# An antibody Fv against a HAD-IA family hydrolase

How does an antibody grip a surface where charged side chains, greasy ones and exposed backbone lie close together? Burying a polar group costs it its water, so hydrophobic contact must be balanced against supplying hydrogen-bond partners. This is the problem posed by the target, a HAD-IA family hydrolase from Morganellaceae, possibly one domain of it.

Target sequence: MKKNEYYVKLLGELSEKDILPGVKDFIIRANKLNIPCAVASASRNAPFILKKLNIDNYFNAIVDPALLSKGKPDPEIFLKAASSVDVLPQDAIGFEDAESGITALNRAGIFSVGVTADHSLLTGADLIISSFEEITPESVLKIKQ

Starting Fv: VH: EVQLVQSGPELKKPGASVKVSCKASGYNIEFIPMNWVRQAPGQGLEWMGWINAHLNKTTYADDFKGRFVFSLDTSVSTAYLQISSLKAEDTAVYYCERNIHRDNWGQGTLVTVSS VL: DIQVTQSPSSLSASVGDRVTITCITSTDISISLNWYQQKPGKVPKLLISGADYLEPGVPSRFSGSGSGTDFTLTISSLQPEDVATYYCLQYKTLPFTFGQGTKVEIK

Predicted structure:
């Protein structure tokens, strides 16, 4: 079984009501399976947001934005996220809800999952889903294969 | 390695139907969209549409609504393009292509429609 | 639907010349534009993704630029093997749209 990296992008207002549906259950299950997870957010607020949402403990790494020289769509943030958990880009899976993030994943050579209710958007992603409720860590690994 | 292998050339008369196949290996066609692209002789590339079984969604470009139908048979990992009521102007090479960013193209299928 | 206007429709240049091809879109597509090369009798090949990202194995004389509505493919020093038709494609939203193509020939 290949090791895969999972990345969750957190945006918007800082409450549990504002997290993407199914994200918490997804990361909890990934942790039980010993699948390493990293956060690849350029926001200096990412550690605070994750703590406020009670999900910070499920991530093996959070990329330090102070160590970044370039922003999305440059692949740097995702390459650093993968390396922070000792995963090669080709063995990783990235999740994004923004076009620039999908582009960054593609440039990094990382399998890209676009999360959007409007399926005419994020068309550069390898896989498009409406919410994390549609997938489990196991199911997305099978799709990548 | 992702590979897309298309069916061989077709010679048809106007009014007939044709079904072009595109067999995929190296990924799961149920979850990842398949694009279809047309190129008439001496002409440019035209995006015909895409099919995504996971989303239960098929999108056709305006010029391809009606006589052009995309389908999948996941049991044999094959996408299909069916063209009904063939016209001379349907003479073209038809390509299948995985997702537009991964540069995985089928080899093309020439469909010739002549009286 | 997003319209894509590619120009010129054809050009002829000498080996070593700088060649420029443009695509203009009817709405802002950010950087969601690819450039393809198609040699006679061959399938298209992706050269540039996301407006300016040079795909692996593509010679460095090719470059892409632009964002929003105006995009350019440049060949800094045209070579004989660059004879082909070049296409841009917008993928910001469905339906996707190809430019009309630019046929490049050597004088």
């Amino acid at each position: 079984m290949k090791k895969n990296e999972y990345y969750v992008k957190l945006l918007g207002e800082l409450s549990e009501k504002d997290i993407l549906p199914g994200v918490k259950d997804f990361i909890i299950r990934a942790n039980k399976l010993n699948i390493p997870c990293a956060v690849a957010s350029a926001s200096r607020n990412a550690p605070f947001i994750l703590k406020k949402l009670n999900i910070d403990n499920y991530f093996n790494a959070i990329v330090d934005p102070a160590l970044l020289s370039k922003g999305k769509p440059d692949p740097e943030i995702f390459l650093k996220a993968a390396s922070s958990v000792d995963v090669l880009p080709q063995d990783a899976i990235g999740f994004e809800d923004a076009e620039s993030g999908i582009t960054a994943l593609n440039r990094a050579g990382i399998f890209s999952v676009g999360v959007t209710a409007d399926h005419s958007l994020l068309t550069g992603a390898d896989l498009i889903i409406s919410s994390f409720e549609e997938i489990t860590p196991e199911s997305v690994l099978k799709i990548k294969q | 390695e992702v590979q897309l292998v298309q069916s061989g050339p077709e010679l048809k008369k106007p009014g007939a139907s044709v079904k072009v196949s595109c067999k995929a290996s190296g990924y799961n066609i149920e979850f990842i969209p398949m694009n279809w692209v047309r190129q008439a002789p001496g002409q440019g590339l035209e995006w015909m549409g895409w099919i995504n079984a996971h989303l239960n969604k098929t999108t056709y470009a305006d010029d391809f609504k009606g006589r052009f139908v995309f389908s999948l048979d996941t049991s044999v990992s094959t996408a299909y393009l069916q063209i009904s009521s063939l016209k001379a102007e349907d003479t073209a090479v038809y390509y299948c292509e995985r997702n537009i960013h991964r540069d995985n193209w089928g080899q093309g299928t020439l469909v010739t429609v002549s009286s | 639907d997003i319209q894509v206007t590619q120009s010129p429709s054809s050009l002829s240049a000498s080996v070593g010349d700088r060649v420029t091809i443009t695509c203009i879109t009817s709405t802002d597509i950010s950087i969601s534009l690819n450039w393809y090369q198609q040699k006679p009798g061959k399938v298209p090949k992706l050269l540039i993704s996301g407006a300016d990202y040079l795909e692996p194995g593509v010679p460095s004389r090719f470059s892409g630029s632009g964002s929003g509505t105006d995009f350019t493919l440049t060949i800094s020093s045209l070579q004989p093997e660059d004879v082909a038709t070049y296409y841009c494609l917008q993928y910001k939203t469905l339906p996707f749209t190809f430019g009309q193509g630019t046929k490049v020939e050597i004088k």

All structures and binding outcomes here come from prediction rather than measurement. Numbering is sequential along each chain. Binder residues are marked VH or VL, and unmarked residues are the target's. Each round modifies the current lead, initially the starting Fv.

## Contacts around Pro73, Glu99 and Ser120

True or false: would VL p.Ile31Phe boost affinity for the target?

False; predicted affinity goes down, and the lead stands. VL Ile31 in CDR-L1 rests against Pro73, a natural hydrophobic pairing. With phenylalanine, the complex cannot be modelled confidently. Since this is the only substitution, the position probably needs a particular shape as well as hydrophobicity.

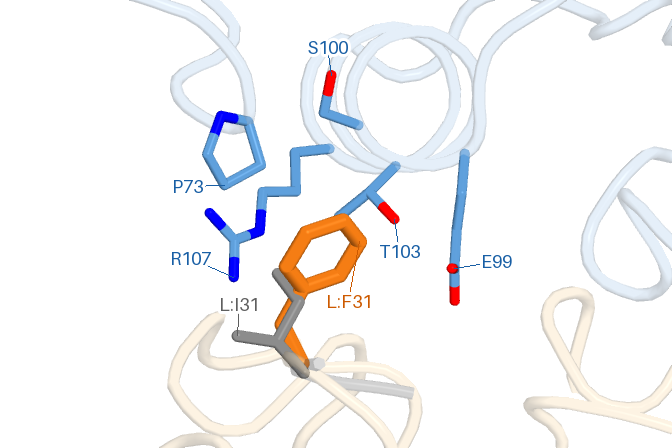
VL p.Ile31Phe near Pro73, Glu99 and Arg107, with the old side chain gray, the new one orange and target residues blue. In every panel, a dashed line is a polar contact in that particular model; the text follows the consensus of the predictions, so the two can differ.

Is VH p.Gly26Asp/p.Leu55Phe/p.Arg98Lys with VL p.Lys92Arg deleterious to binding?

Yes, it is predicted to be deleterious, and is dropped. In the lead, VH Leu55 lies against His119 and Ile128, VL Lys92 forms a salt bridge with Glu99, VH Arg98 grazes Asp126, and VH Gly26 has no steady partner. Both basic positions keep their charge, yet no reliable complex emerges, leaving the cause open.

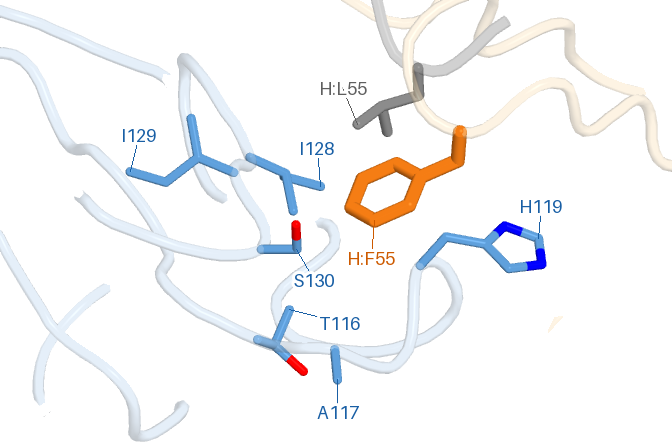
VH p.Leu55Phe beside His119, Ile128 and Ile129.

How does VH p.Arg102Gln with VL p.Thr93Ser/p.Leu94Ile/p.Pro95Phe alter the interaction?

Its predicted strength is about unaltered, so the lead stays. In CDR-H3, VH Gln102 trades a salt bridge to Asp126 for a hydrogen bond, and VH His101 loses contact with Gly124. In CDR-L3, VL Ile94 preserves the contact with Ser120 and adds a backbone hydrogen bond to it. VL position 93 remains marginal and VL position 95 makes no steady contact. Gains and losses may cancel.

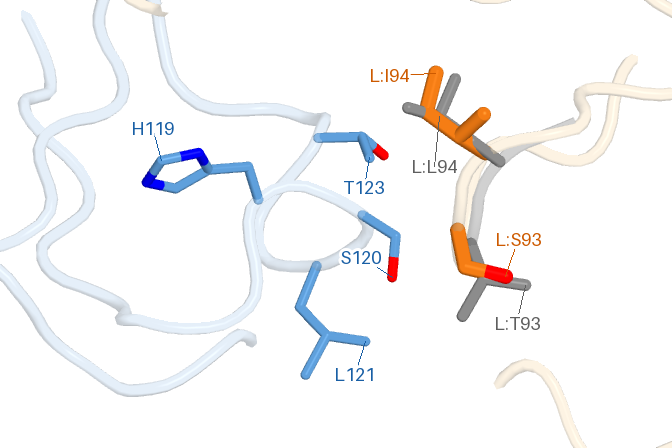
VL p.Thr93Ser/p.Leu94Ile alongside Ser120, Leu121 and Thr123.

## CDR-H1 and CDR-L1

What is the verdict on VH p.Gly26Asn/p.Ile32Asn/p.Lys57Leu with VL p.Ser32His?

Detrimental in the prediction, and not kept. In the lead, VH Ile32 contacts Phe111, VL Ser32 hydrogen-bonds to Glu99, and VH Lys57 brushes His119 and Ser120. An amide is plausibly a poor partner for the ring of Phe111, but with four substitutions and no dependable structure, that remains a guess.

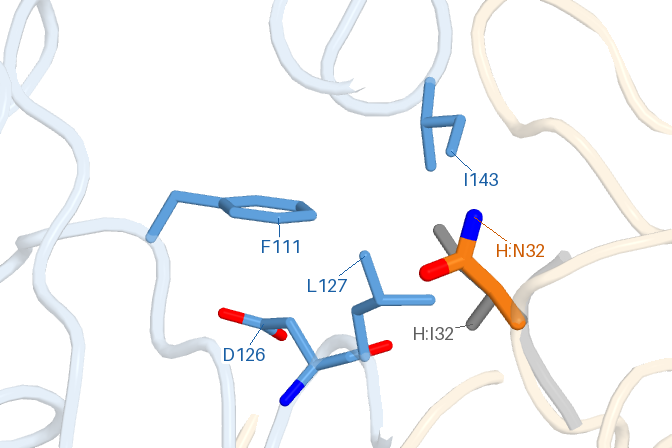
VH p.Ile32Asn near Phe111, Asp126 and Leu127.

In which direction does VH p.Phe31Met with VL p.Ile31Gly push binding?

Downward, as computed, and the lead is retained. The original side chains touch Ile143 and Pro73, respectively. Methionine stays hydrophobic, whereas glycine leaves no side chain to meet Pro73. That loss may matter, although the variant's placement is too uncertain to tell.

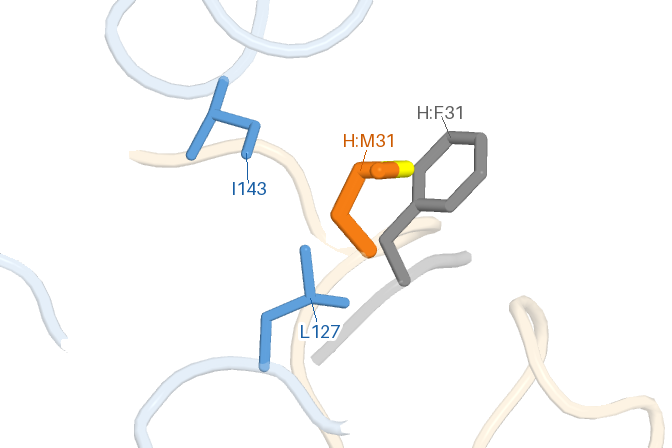
VH p.Phe31Met near Leu127 and Ile143.

Would VH p.Phe31Ser with VL p.Ser32Gln make a stronger or weaker binder?

Stronger, by prediction, and it becomes the current lead. VH Ser31 still touches Ile143, while VL Gln32 lies against Glu99 in place of the serine's hydrogen bond. VH His54 gains contacts with Leu127 and Ile129. Removing the bulky ring may let CDR-H2 settle closer to that strand, but neither substitution is tested alone.

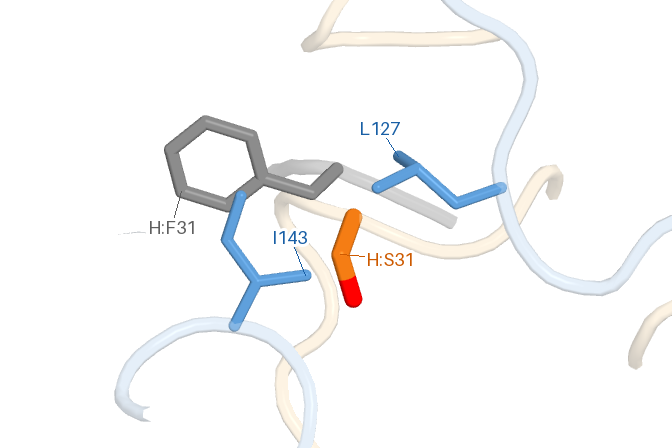
VH p.Phe31Ser near Leu127 and Ile143.

True or false: would VH p.Pro33Phe boost affinity?

True; predicted affinity goes up, and the substitution is carried forward. The proline only grazes Asp126, whereas the phenylalanine spreads across Asp126, Leu127 and Ile128. VH Asn28 gains hydrogen bonds to the backbone of Lys142 and Gln145, and VH Trp50 reaches Thr123, although VH Leu55 loses Ile128. Better coverage of the strand probably explains the gain.

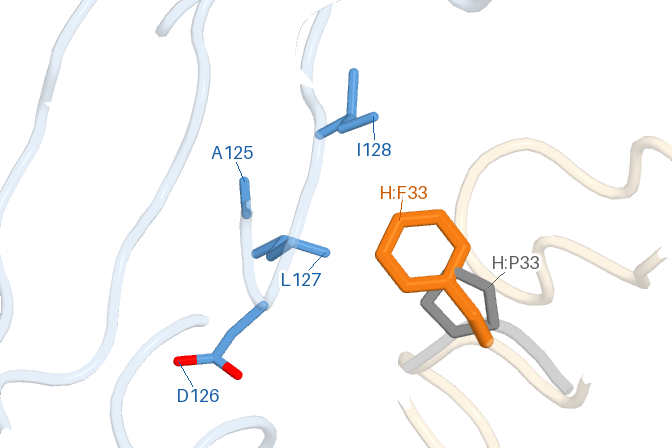
VH p.Pro33Phe against Asp126, Leu127 and Ile128.

## The VL face from Pro73 to Gly124

Is VL p.Ile31Glu/p.Leu94Gln deleterious?

Yes, strongly so in the prediction, and it is discarded. VL Leu94 now nestles against Ser120 and Thr123, its backbone hydrogen-bonded to that of Ser120, while VL Ile31 still meets Pro73. The variant has no trustworthy structure. Putting polar groups at both contacts may cost hydration without supplying good partners.

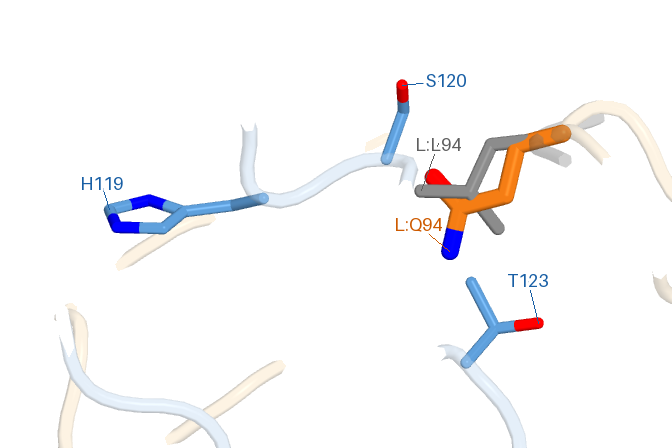
VL p.Leu94Gln near His119, Ser120 and Thr123.

How does VH p.Lys57Thr with VL p.Gly50Arg alter the interaction?

The modelled interaction is greatly diminished, so the lead stays. VH Lys57 only skims His119, but VL Gly50 in CDR-L2 hydrogen-bonds through its backbone to Arg107. An arginine there would bring bulk and like charge beside Arg107. This is the likelier explanation, though no convincing complex is available to confirm it.

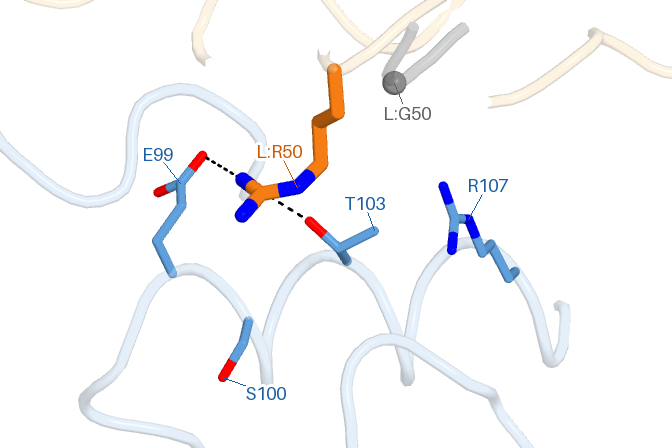
VL p.Gly50Arg near Glu99, Thr103 and Arg107.

What is the verdict on VL p.Ile31Met/p.Tyr91Gly?

Highly detrimental to predicted binding, and not adopted. In the lead, VL Tyr91 covers Gly124 and makes a backbone hydrogen bond to Thr123. Glycine removes the ring and may loosen CDR-L3, while methionine changes the shape offered to Pro73. Either could explain why the Fv finds no settled placement.

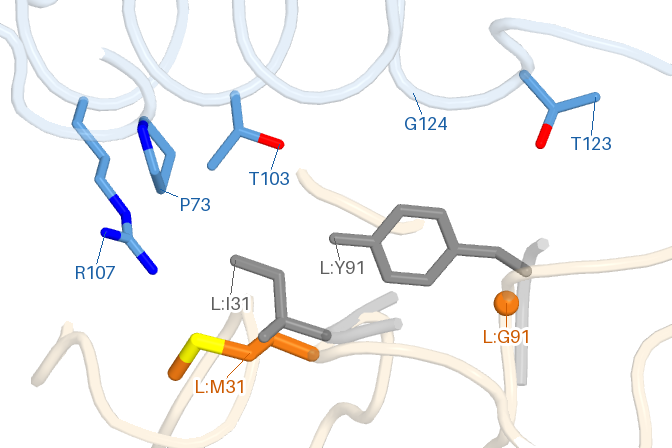
VL p.Ile31Met/p.Tyr91Gly with Pro73, Thr123 and Gly124.

## The VH face from Asp126 to Ile143

In which direction does VH p.His54Phe with VL p.Glu55Gln push binding?

Upward, as modelled, giving a new lead. VH His54 touches Leu127 and Ile129 and hydrogen-bonds to Glu134. Phenylalanine gives up that bond but contacts all three, plus Ile135 and Ile143, so a nonpolar ring appears to suit this largely aliphatic patch. VL position 55 has no steady contact before or after, yet an indirect contribution is possible: nearby VL Tyr53 gains a hydrogen bond to the Arg107 backbone.

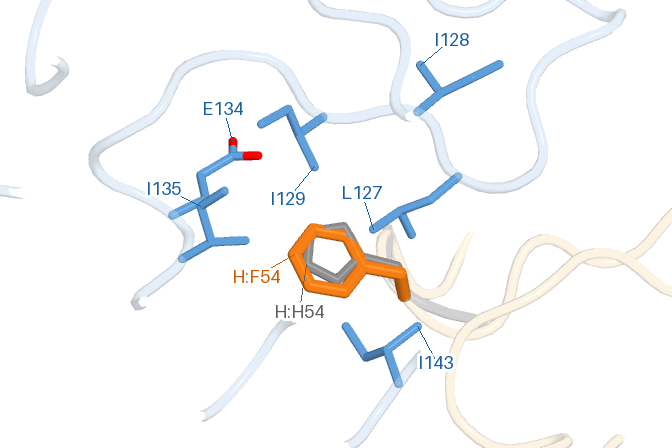
VH p.His54Phe among Leu127, Ile129, Glu134, Ile135 and Ile143.

Would VH p.Ile32Val/p.Phe33Pro/p.Ile100Gly/p.Arg102Tyr make a stronger or weaker binder?

Stronger, in the prediction, and all four substitutions pass into the lead. VH Tyr102 replaces the salt bridge to Asp126 with a hydrogen bond and close packing. VH Val32 also meets Asp126, which the isoleucine by now only brushes. VH Gly100 gives up faint contacts with Thr123 and Gly124.

Restoring VH Pro33 removes the ring from Ile128, but VH Trp50 and VH Leu55 take over there, and VH Ser31 gains Phe111. Hydrogen bonds from VH Asn28 to Gln145, VH Asn99 to Asp126 and VH His101 to Gly124 disappear. The repacking seems to outweigh these losses, with the credit belonging to the set.

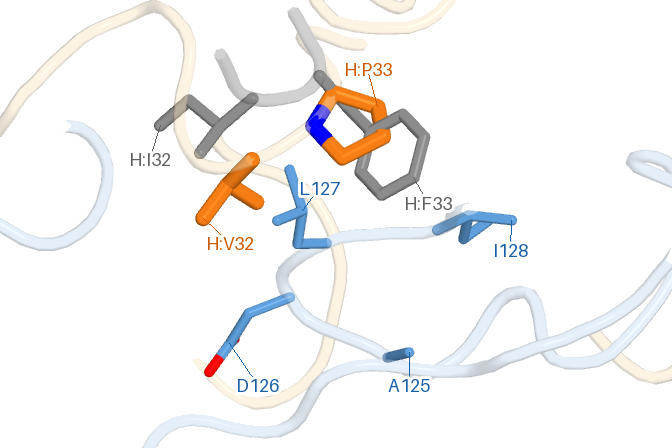
VH p.Ile32Val/p.Phe33Pro beside Asp126, Leu127 and Ile128.

## CDR-L3 and the VH loops

True or false: would VL p.Tyr91Lys/p.Leu94Gly boost affinity?

False; predicted affinity falls steeply, and the lead holds. The original residues cover Ser120, Thr123 and Gly124 and anchor CDR-L3 through backbone hydrogen bonds. No credible complex is obtained without them, suggesting that those bonds need support from well-fitted side chains.

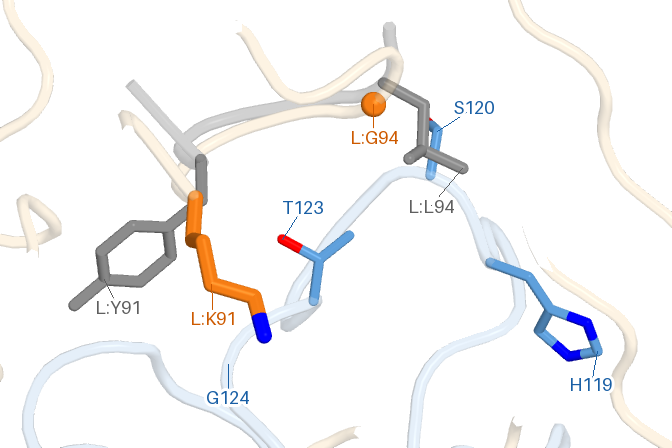
VL p.Tyr91Lys/p.Leu94Gly near Ser120, Thr123 and Gly124.

Is VH p.Val32Tyr/p.Phe54His deleterious?

Yes, severely by prediction, and it is set aside. VH His54 recovers the hydrogen bond to Glu134 but lacks the phenylalanine's contacts with Ile135 and Ile143. VH Tyr32 keeps Asp126 and adds Phe111. Elsewhere, VH Ser31 gains a hydrogen bond to the Ile143 backbone and VH His101 loses one to Asp126. The result again points toward phenylalanine at VH position 54, though the tyrosine may share responsibility.

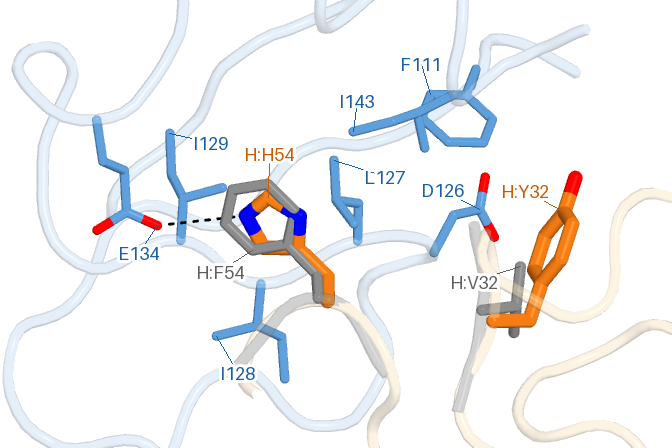
VH p.Val32Tyr/p.Phe54His with Phe111, Asp126, Ile129 and Glu134.

How does VH p.Ser31Arg/p.Tyr102Phe with VL p.Ile31Ser/p.Leu94Tyr alter the interaction?

The predicted interaction is sharply diminished, and the lead is unchanged. Arginine brings charge to where VH Ser31 meets Phe111 and Ile143, and phenylalanine lacks the hydroxyl VH Tyr102 can offer Asp126. VL Ile31 shrinks at Pro73, while VL Leu94 grows at Ser120 and Thr123. Without a reliable model, these effects cannot be separated.

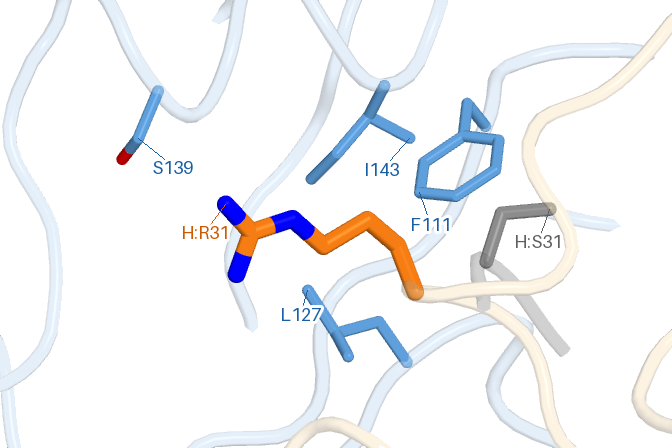
VH p.Ser31Arg near Phe111, Leu127 and Ile143.

## What this target wants

The best design comes from round twelve and is predicted to bind far better than the start, with a confidently modelled interface. It carries VH p.Phe31Ser/p.Ile32Val/p.His54Phe/p.Ile100Gly/p.Arg102Tyr and VL p.Ser32Gln/p.Glu55Gln.

Final Fv: VH: EVQLVQSGPELKKPGASVKVSCKASGYNIESVPMNWVRQAPGQGLEWMGWINAFLNKTTYADDFKGRFVFSLDTSVSTAYLQISSLKAEDTAVYYCERNGHYDNWGQGTLVTVSS VL: DIQVTQSPSSLSASVGDRVTITCITSTDISIQLNWYQQKPGKVPKLLISGADYLQPGVPSRFSGSGSGTDFTLTISSLQPEDVATYYCLQYKTLPFTFGQGTKVEIK

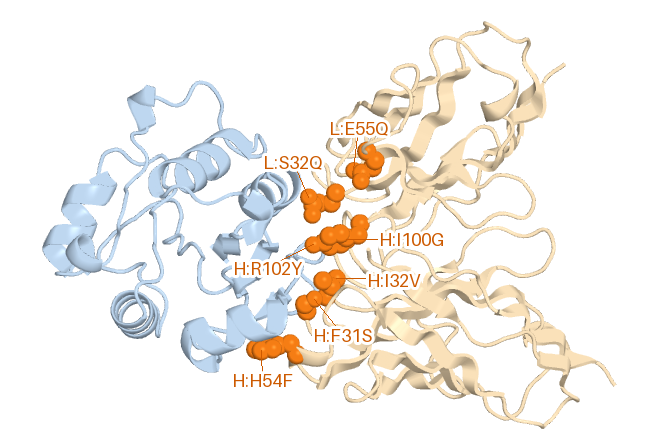
The final complex, with the target pale blue, the binder pale orange and side chains that differ from the start as orange spheres.

On VH, the predictions favor a nonpolar ring at position 54 for Leu127, Ile129, Ile135 and Ile143, with small residues at positions 31 and 32. Ile128 takes hydrophobic cover, from either VH Phe33 or VH Trp50 with VH Leu55. Asp126 accepts hydrogen bonds from VH His101 and VH Tyr102 and does not appear to need a salt bridge.

On VL, they favor keeping isoleucine at position 31 against Pro73, tyrosine at 91 over Gly124, and leucine or isoleucine at 94 against Ser120. Complementary charges persist throughout the leads: VL Lys92 for Glu99 and VL Asp52 for Arg107, the latter flanked by VL Gly50 and VL Tyr53.

The predictions argue against replacing VL Ile31, placing a bulky cation beside Arg107, stripping the CDR-L3 side chains, or trading hydrophobic coverage for the Glu134 hydrogen bond. Most of these warnings rest on combined substitutions, so they are tentative for any single position.